# Swapping side chains on a minibinder for an RNA methyltransferase

The surface this binder covers is built from helices and neighboring loops, with hydrophobic side chains bordered by charged ones. It belongs to 23S rRNA (pseudouridine1915-N3)-methyltransferase from Tissierellia, and the binder is a three-helix protein of 66 residues. Every structure and binding outcome here is computed, not measured.

Target sequence: MIKIIETGKIPKEYQVIIDDFIKKTSPYEKVQIVSLKEIKLKKDESNLNEKLRDETQKAIESASGRIIFLDANGKNPDSEEFKNEIIKSKNIGETISFVIGGSYGFDHNMIKSYEKISFGRMTLLHHMTTLILTEAIYRSFKMTQNSNYNK

Starting binder: SAIELIEKYLERVLANHPDGPEIKEAILNFFKKLINGEPISEEEFEKANKALEELAKAEEELEKSQ

Modelled complex:
């Protein structure tokens, strides 16, 4: 299975499309969203480091199997590379947990040794990252399934 | 359809936003292309990301008024 661990509440406009991709992926692979609470940042931002540490820790605790962080410093795979990693884990029955941080990202010291990917060079809202991820997962299975996708 | 549900939602949230129609179109264009697997330019991504930031502000203002 594939787990997507996201910190924060997914807004409705994203959720509608995310649910559509998850539904279309369900014949190939189970995709589960795990939504974690985002810790409120104080107006003076004095709790930022504690917030990031606690959110990152909770995300790691919620993850299982192969853990891959969505982080700007990660590798930027093309569609074929991403597909190959998805199919490789599926072929051996390995769960993949993709981890997406909240509005302010992660505690970088805690994720330093983990596998990381990025979906590009521009700064995206974290919910847009989740949406793009669910499309990329669906596309990976469609690319593998059939010649109709490639025609 | 997912796009029709989103369109109704955007119209409601952006009803009083001076740039509401442009914000809605940027978001819908992006979502339509994403669903259809069509290429999305860097400009389209940036426009959609900016439009979604404006939508988030409008959502917060609507929540405060309730």
């Amino acid at each position: 299975m594939i787990k997507i661990i996201e910190t924060g509440k997914i807004p409705k406009e994203y959720q509608v499309i995310i649910d559509d991709f998850i539904k279309k992926t369900s014949p190939y692979e189970k995709v589960q969203i795990v939504s974690l609470k985002e810790i409120k940042l104080k107006k003076d931002e004095s709790n930022l480091n504690e917030k990031l540490r606690d959110e990152t820790q909770k995300a790691i605790e919620s993850a299982s199997g192969r853990i891959i962080f969505l982080d700007a410093n990660g590798k930027n795979p093309d569609s074929e590379e991403f597909k190959n990693e998805i199919i490789k884990s599926k072929n051996i029955g390995e769960t993949i947990s993709f981890v997406i941080g909240g509005s302010y990202g992660f505690d970088h010291n805690m994720i330093k040794s983990y596998e990381k990917i990025s979906f590009g060079r521009m700064t995206l809202l974290h919910h847009m990252t989740t949406l793009i991820l669910t499309e990329a997962i669906y596309r990976s299975f469609k690319m593998t399934q059939n010649s109709n996708y490639n025609k | 359809s997912a796009i029709e549900l989103i369109e109704k939602y955007l119209e409601r949230v952006l009803a009083n936003h001076p740039d509401g129609p442009e914000i809605k179109e940027a978001i819908l264009n992006f979502f339509k292309k994403l669903i259809n697997g069509e290429p999305i330019s860097e400009e389209e991504f940036e426009k959609a990301n900016k439009a979604l930031e404006e939508l988030a502000k409008a959502e917060e203002e609507l929540e405060k008024s309730q």

Each candidate is built from and compared with the reference, the best design so far. Swaps always change the binder, and the residues they touch are the target's.

## Y9I/E59K

Y9, in helix 1, rests against target K12, while E59, in helix 3, sits near the like-charged E13. Is this variant a stronger binder?

Prediction: No, far weaker. No reliable pose emerges, although lysine should complement E13. The contacts do not reveal which swap is responsible.

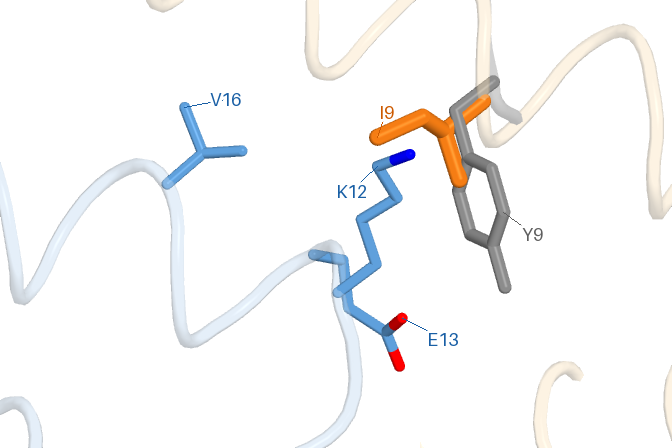
Y9I overlaid on the reference pose, with the old side chain gray, the new one orange and target K12, E13 and V16 blue. These views use one predicted model apiece and draw its polar contacts as dashes; some don't hold up in repeat predictions, and the text doesn't count them.

## I6A

I6, in helix 1, lies against target V16 and I17. Does I6A impair binding?

Prediction: No, it improves binding greatly. Alanine only grazes those residues, but binder A2 now reaches D20 and binder I35 reaches F21. A smaller side chain may let the helices settle closer. I6A joins the reference.

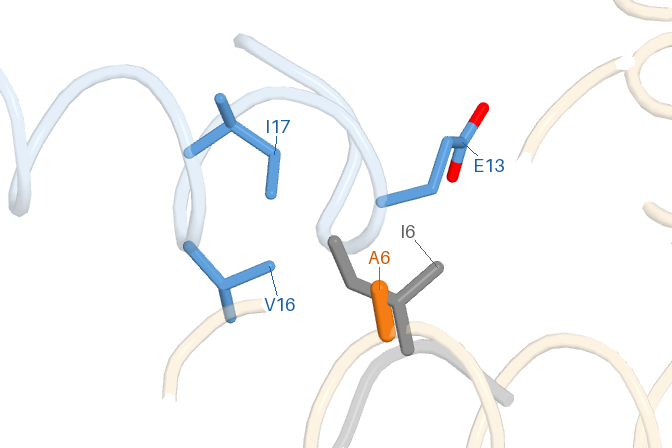
I6A beside target E13, V16 and I17.

## I35M

I35, in helix 2, contacts target I17 and F21. Does I35M weaken or strengthen binding?

Prediction: Neither; it holds about steady. The longer methionine keeps both contacts and adds D20, while binder F45 picks up L124. These additions bring no clear benefit, so the reference stays.

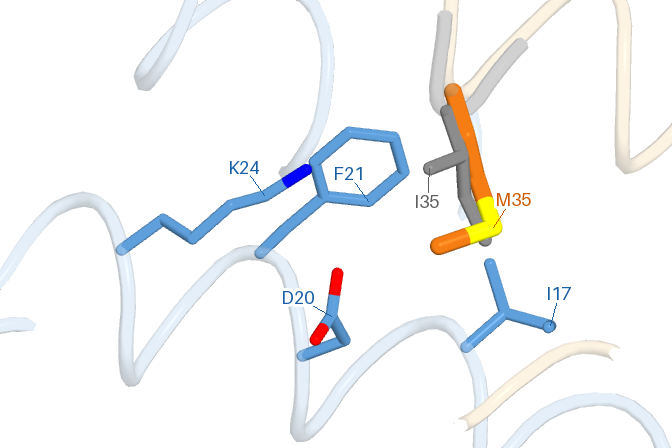
I35M beside target I17, D20, F21 and K24.

## F31L/F45L

F31, in helix 2, meets target E13, I17 and L131, and F45, in helix 3, meets I132. Do two leucines make a stronger binder?

Prediction: No, a far weaker one, with no dependable pose. Removing both rings may leave the hydrophobic interface underfilled, though neither swap can be singled out.

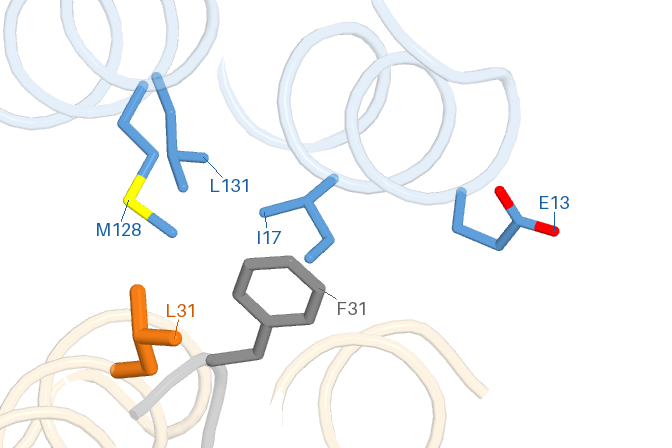
F31L beside target E13, I17, M128 and L131.

## L5V/L52R

L5, in helix 1, touches target V16, and L52, in helix 3, touches Y14. Does this pair impair binding?

Prediction: Yes, severely, and the binder docks differently. V5 meets E13, Y14 and I17, while R52 lies against L124 and L125 and hydrogen-bonds to the S103 backbone. A long, charged arginine may not fit the original site.

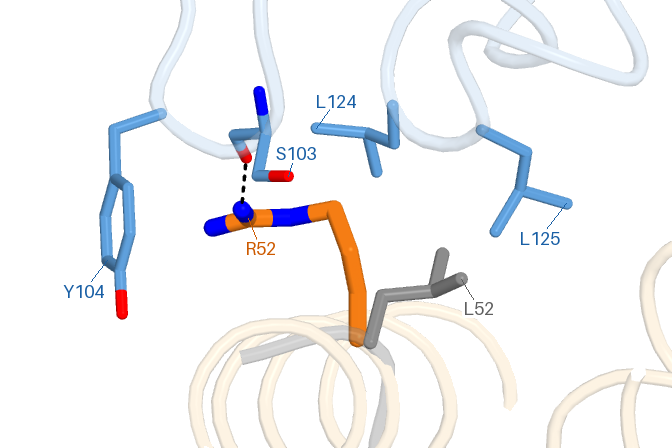
L52R near target S103, Y104, L124 and L125, with the old binder overlaid on the new pose.

## L34F/N49Y

L34, in helix 2, nestles among target F21, L131 and E135, while N49, in helix 3, contacts L124. Do these swaps weaken or strengthen binding?

Prediction: They weaken it greatly, leaving no convincing pose. Either new ring could crowd the interface.

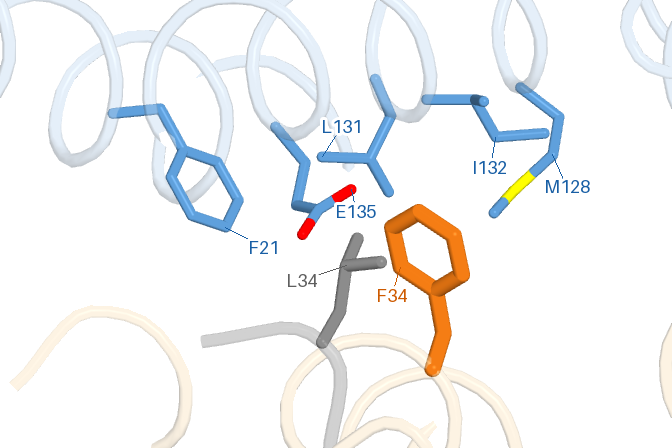
L34F beside target F21, M128, L131, I132 and E135.

## L5I/F31W/L52R

L5 contacts target V16, F31 contacts E13, I17 and L131, and L52 contacts Y14. Is the triple variant a stronger binder?

Prediction: No, much weaker, and its placement is uncertain. Tryptophan may be too bulky, and arginine at 52 is again suspect, but neither is isolated.

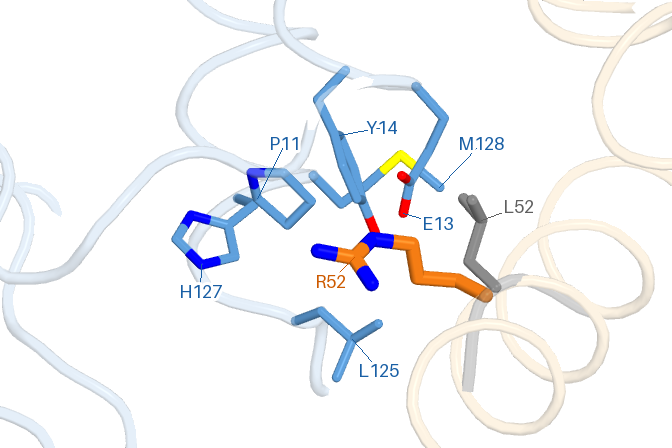
L52R overlaid on the reference pose near target Y14, L125 and M128.

## I35M/E59R

I35 touches target I17 and F21, and E59 faces the negative charge of E13. Does this pair impair binding?

Prediction: No, it improves binding. M35 again adds D20, while R59 leans on P11 and forms a salt bridge with E13. Elsewhere, binder Y9 gains V16, L10 gains E13 and F45 gains M128.

Since I35M alone is neutral, turning repulsion into attraction at 59 probably drives the gain. The earlier lysine came with Y9I in a different reference, so it is no clean comparison. Both swaps carry forward.

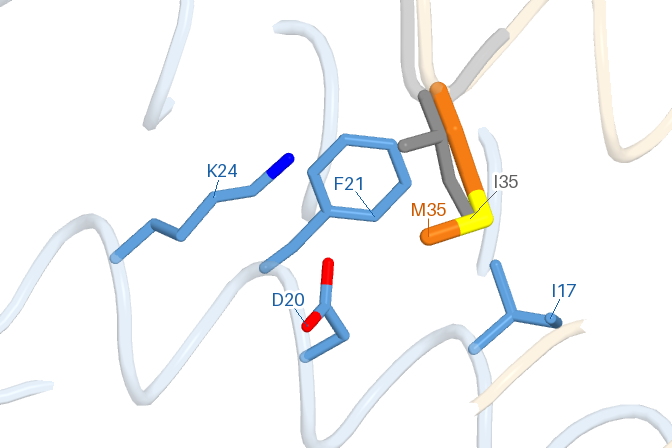
I35M beside target I17, D20, F21 and K24.

## L34N

L34 sits against target F21, L131 and E135. Does L34N weaken or strengthen binding?

Prediction: It weakens it sharply, and no reliable pose remains. Asparagine is similar in size but polar, which suggests that this largely greasy site needs a hydrophobic partner.

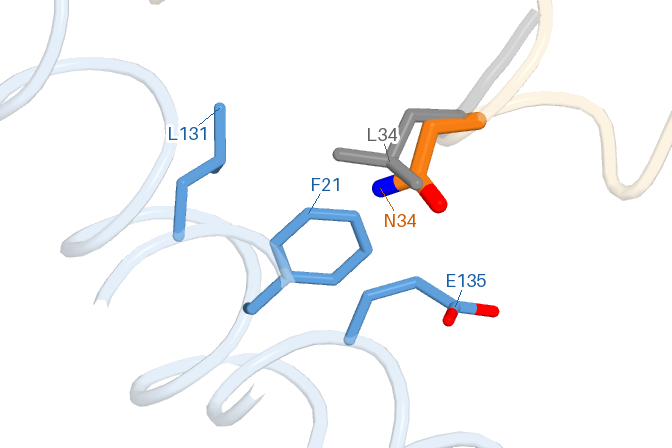
L34N overlaid on the reference pose beside target F21, L131 and E135.

## Y9N/L34N/F45Y

Y9 covers target K12, E13 and V16, L34 covers F21, L131 and E135, and F45 covers M122, M128 and I132. Is this variant a stronger binder?

Prediction: No, far weaker. N9 keeps only K12, N34 only L131 and Y45 only M128. Binder M35 also loses D20, and E53 loses L125. L34N could explain the drop by itself, so the other swaps are hard to judge.

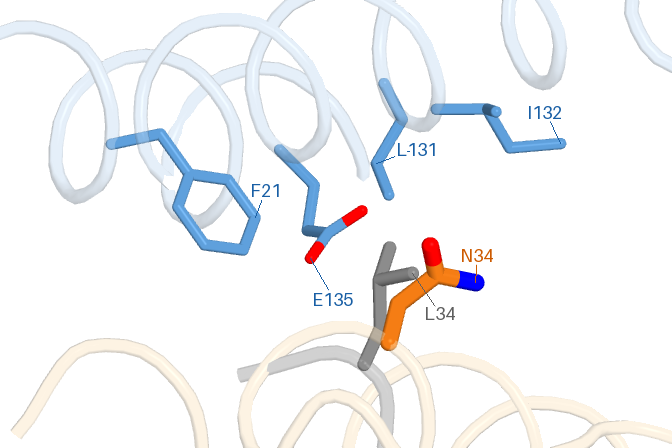
L34N beside target F21, L131, I132 and E135.

## F45N

F45 spans target M122, M128 and I132. Does F45N impair binding?

Prediction: Yes, heavily. Asparagine makes no lasting contact. Binder A6 gains I17, but F31 loses E13, N49 loses M128 and E53 loses L125. A short polar group seems unable to hold helix 3 against this hydrophobic patch.

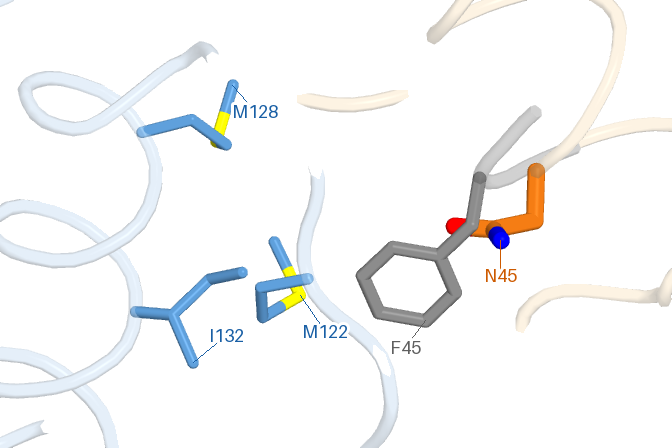
F45N beside target M122, M128 and I132.

## A2P/Y9I/E46Q

In helix 1, A2 touches target D20 and Y9 touches K12, E13 and V16. E46, in helix 3, just brushes M122. Do these swaps weaken or strengthen binding?

Prediction: Neither; it stays about level. P2 keeps D20, I9 keeps K12 and E13, and Q46 has no persistent partner. Position 9 apparently can do without its ring in this setting. The reference is unchanged.

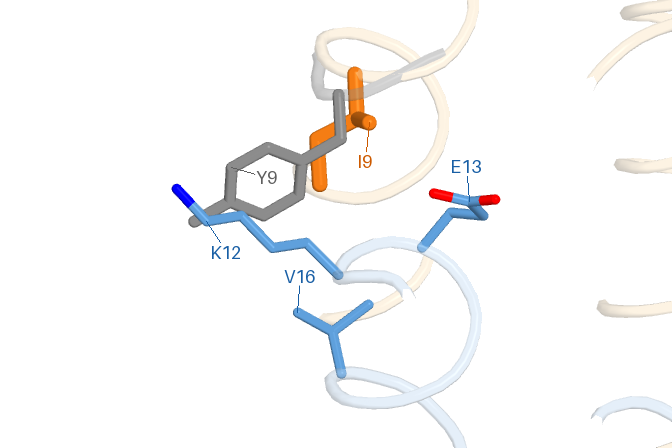
Y9I beside target K12, E13 and V16.

## A2P/L10V/F45L

A2 meets target D20, L10 in helix 1 meets E13, and F45 meets M122, M128 and I132. Is this variant a stronger binder?

Prediction: Yes, stronger. P2 and V10 keep their partners, L45 retains only M122, and binder A6 gains I17. The contacts do not clearly explain the improvement, and no single swap earns the credit. Leucine is workable at 45 here, with F31 intact. All three enter the reference.

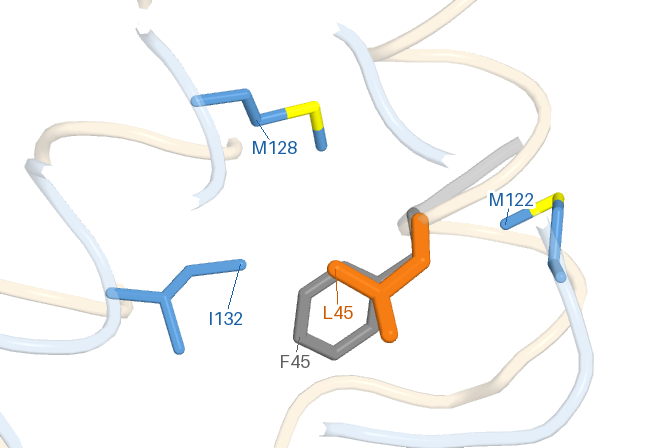
F45L beside target M122, M128 and I132.

## F31N/E46Q

F31 lies across target E13, I17 and L131, and E46 now rests on M122. Does this pair impair binding?

Prediction: Yes, binding is impaired. N31 keeps only I17 and Q46 slips off the target, though binder P2 gains I17. Losing the ring is the likelier cause, since E46Q appeared earlier in a neutral candidate.

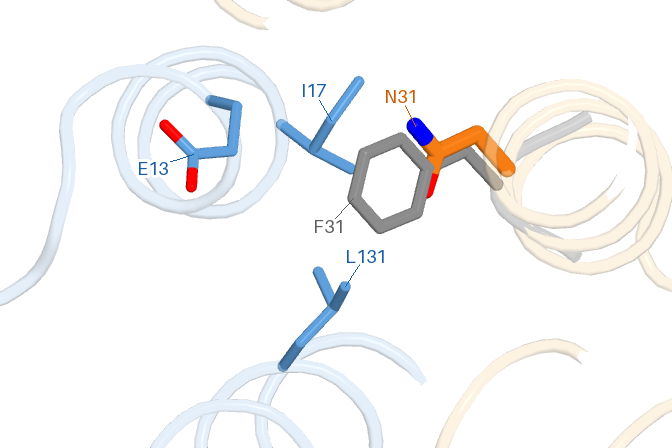
F31N beside target E13, I17 and L131.

## V10N

V10 touches target E13. Does V10N weaken or strengthen binding?

Prediction: It weakens it. Asparagine still touches E13, while the contact with I17 passes from binder A6 to P2. A polar residue here may shift helix 1, though these small changes explain little.

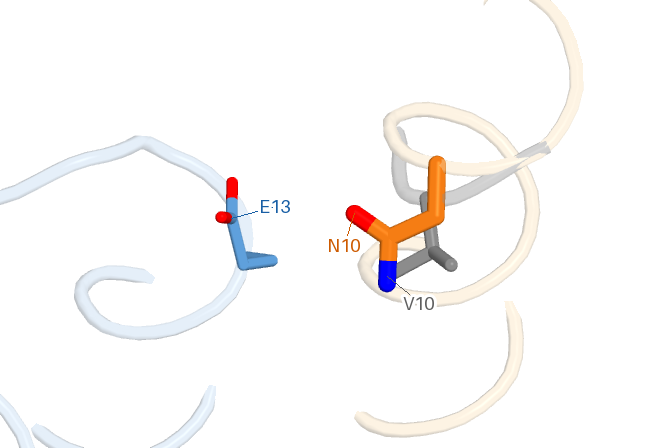
V10N beside target E13.

## L45S/R59I

L45 contacts target M122, and R59 forms the salt bridge with E13. Is this variant a stronger binder?

Prediction: No, far weaker, with no trustworthy pose. Serine gives up hydrophobic bulk and isoleucine gives up the charge, and either loss could matter.

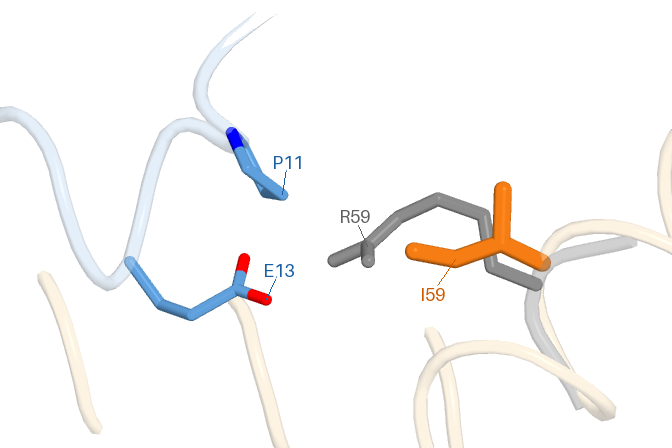
R59I overlaid on the reference pose beside target P11 and E13.

## What this target wants

The best design carries A2P/I6A/L10V/I35M/F45L/E59R. It has a confidently modelled interface and is predicted to bind far better than the starting binder.

Final binder: SPIELAEKYVERVLANHPDGPEIKEAILNFFKKLMNGEPISEEELEKANKALEELAKAREELEKSQ

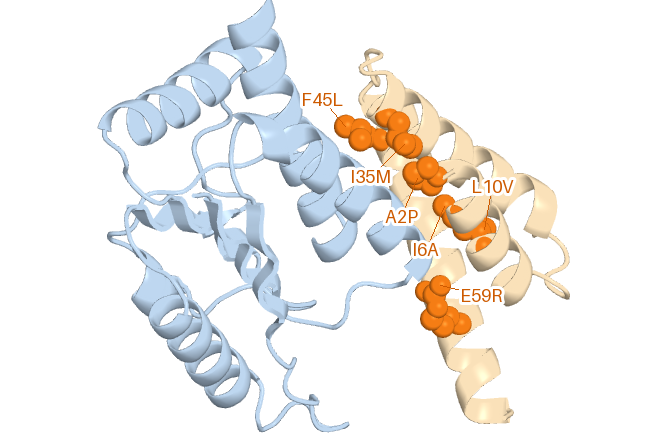
The final complex, with the target pale blue, the binder pale orange and side chains that differ from the start as orange spheres.

The predictions favor a hydrophobic center on helix 2: phenylalanine at binder position 31 against target I17 and L131, and leucine at 34 against F21 and L131. F30, never varied, covers M128 and I132, while 35 accepts isoleucine or methionine.

On helix 1, they favor a small alanine at 6, facing target E13 and I17, and a nonpolar residue at 10. On helix 3, they favor leucine or phenylalanine at 45 by M122, leucine at 52 by Y14, and arginine at 59 to pair with E13.

The clearest thing to avoid is a small polar residue at 10, 34 or 45. Replacing F31, adding rings at 34 and 49, and putting arginine at 52 also fare poorly in the predictions, though each appears only alongside other swaps.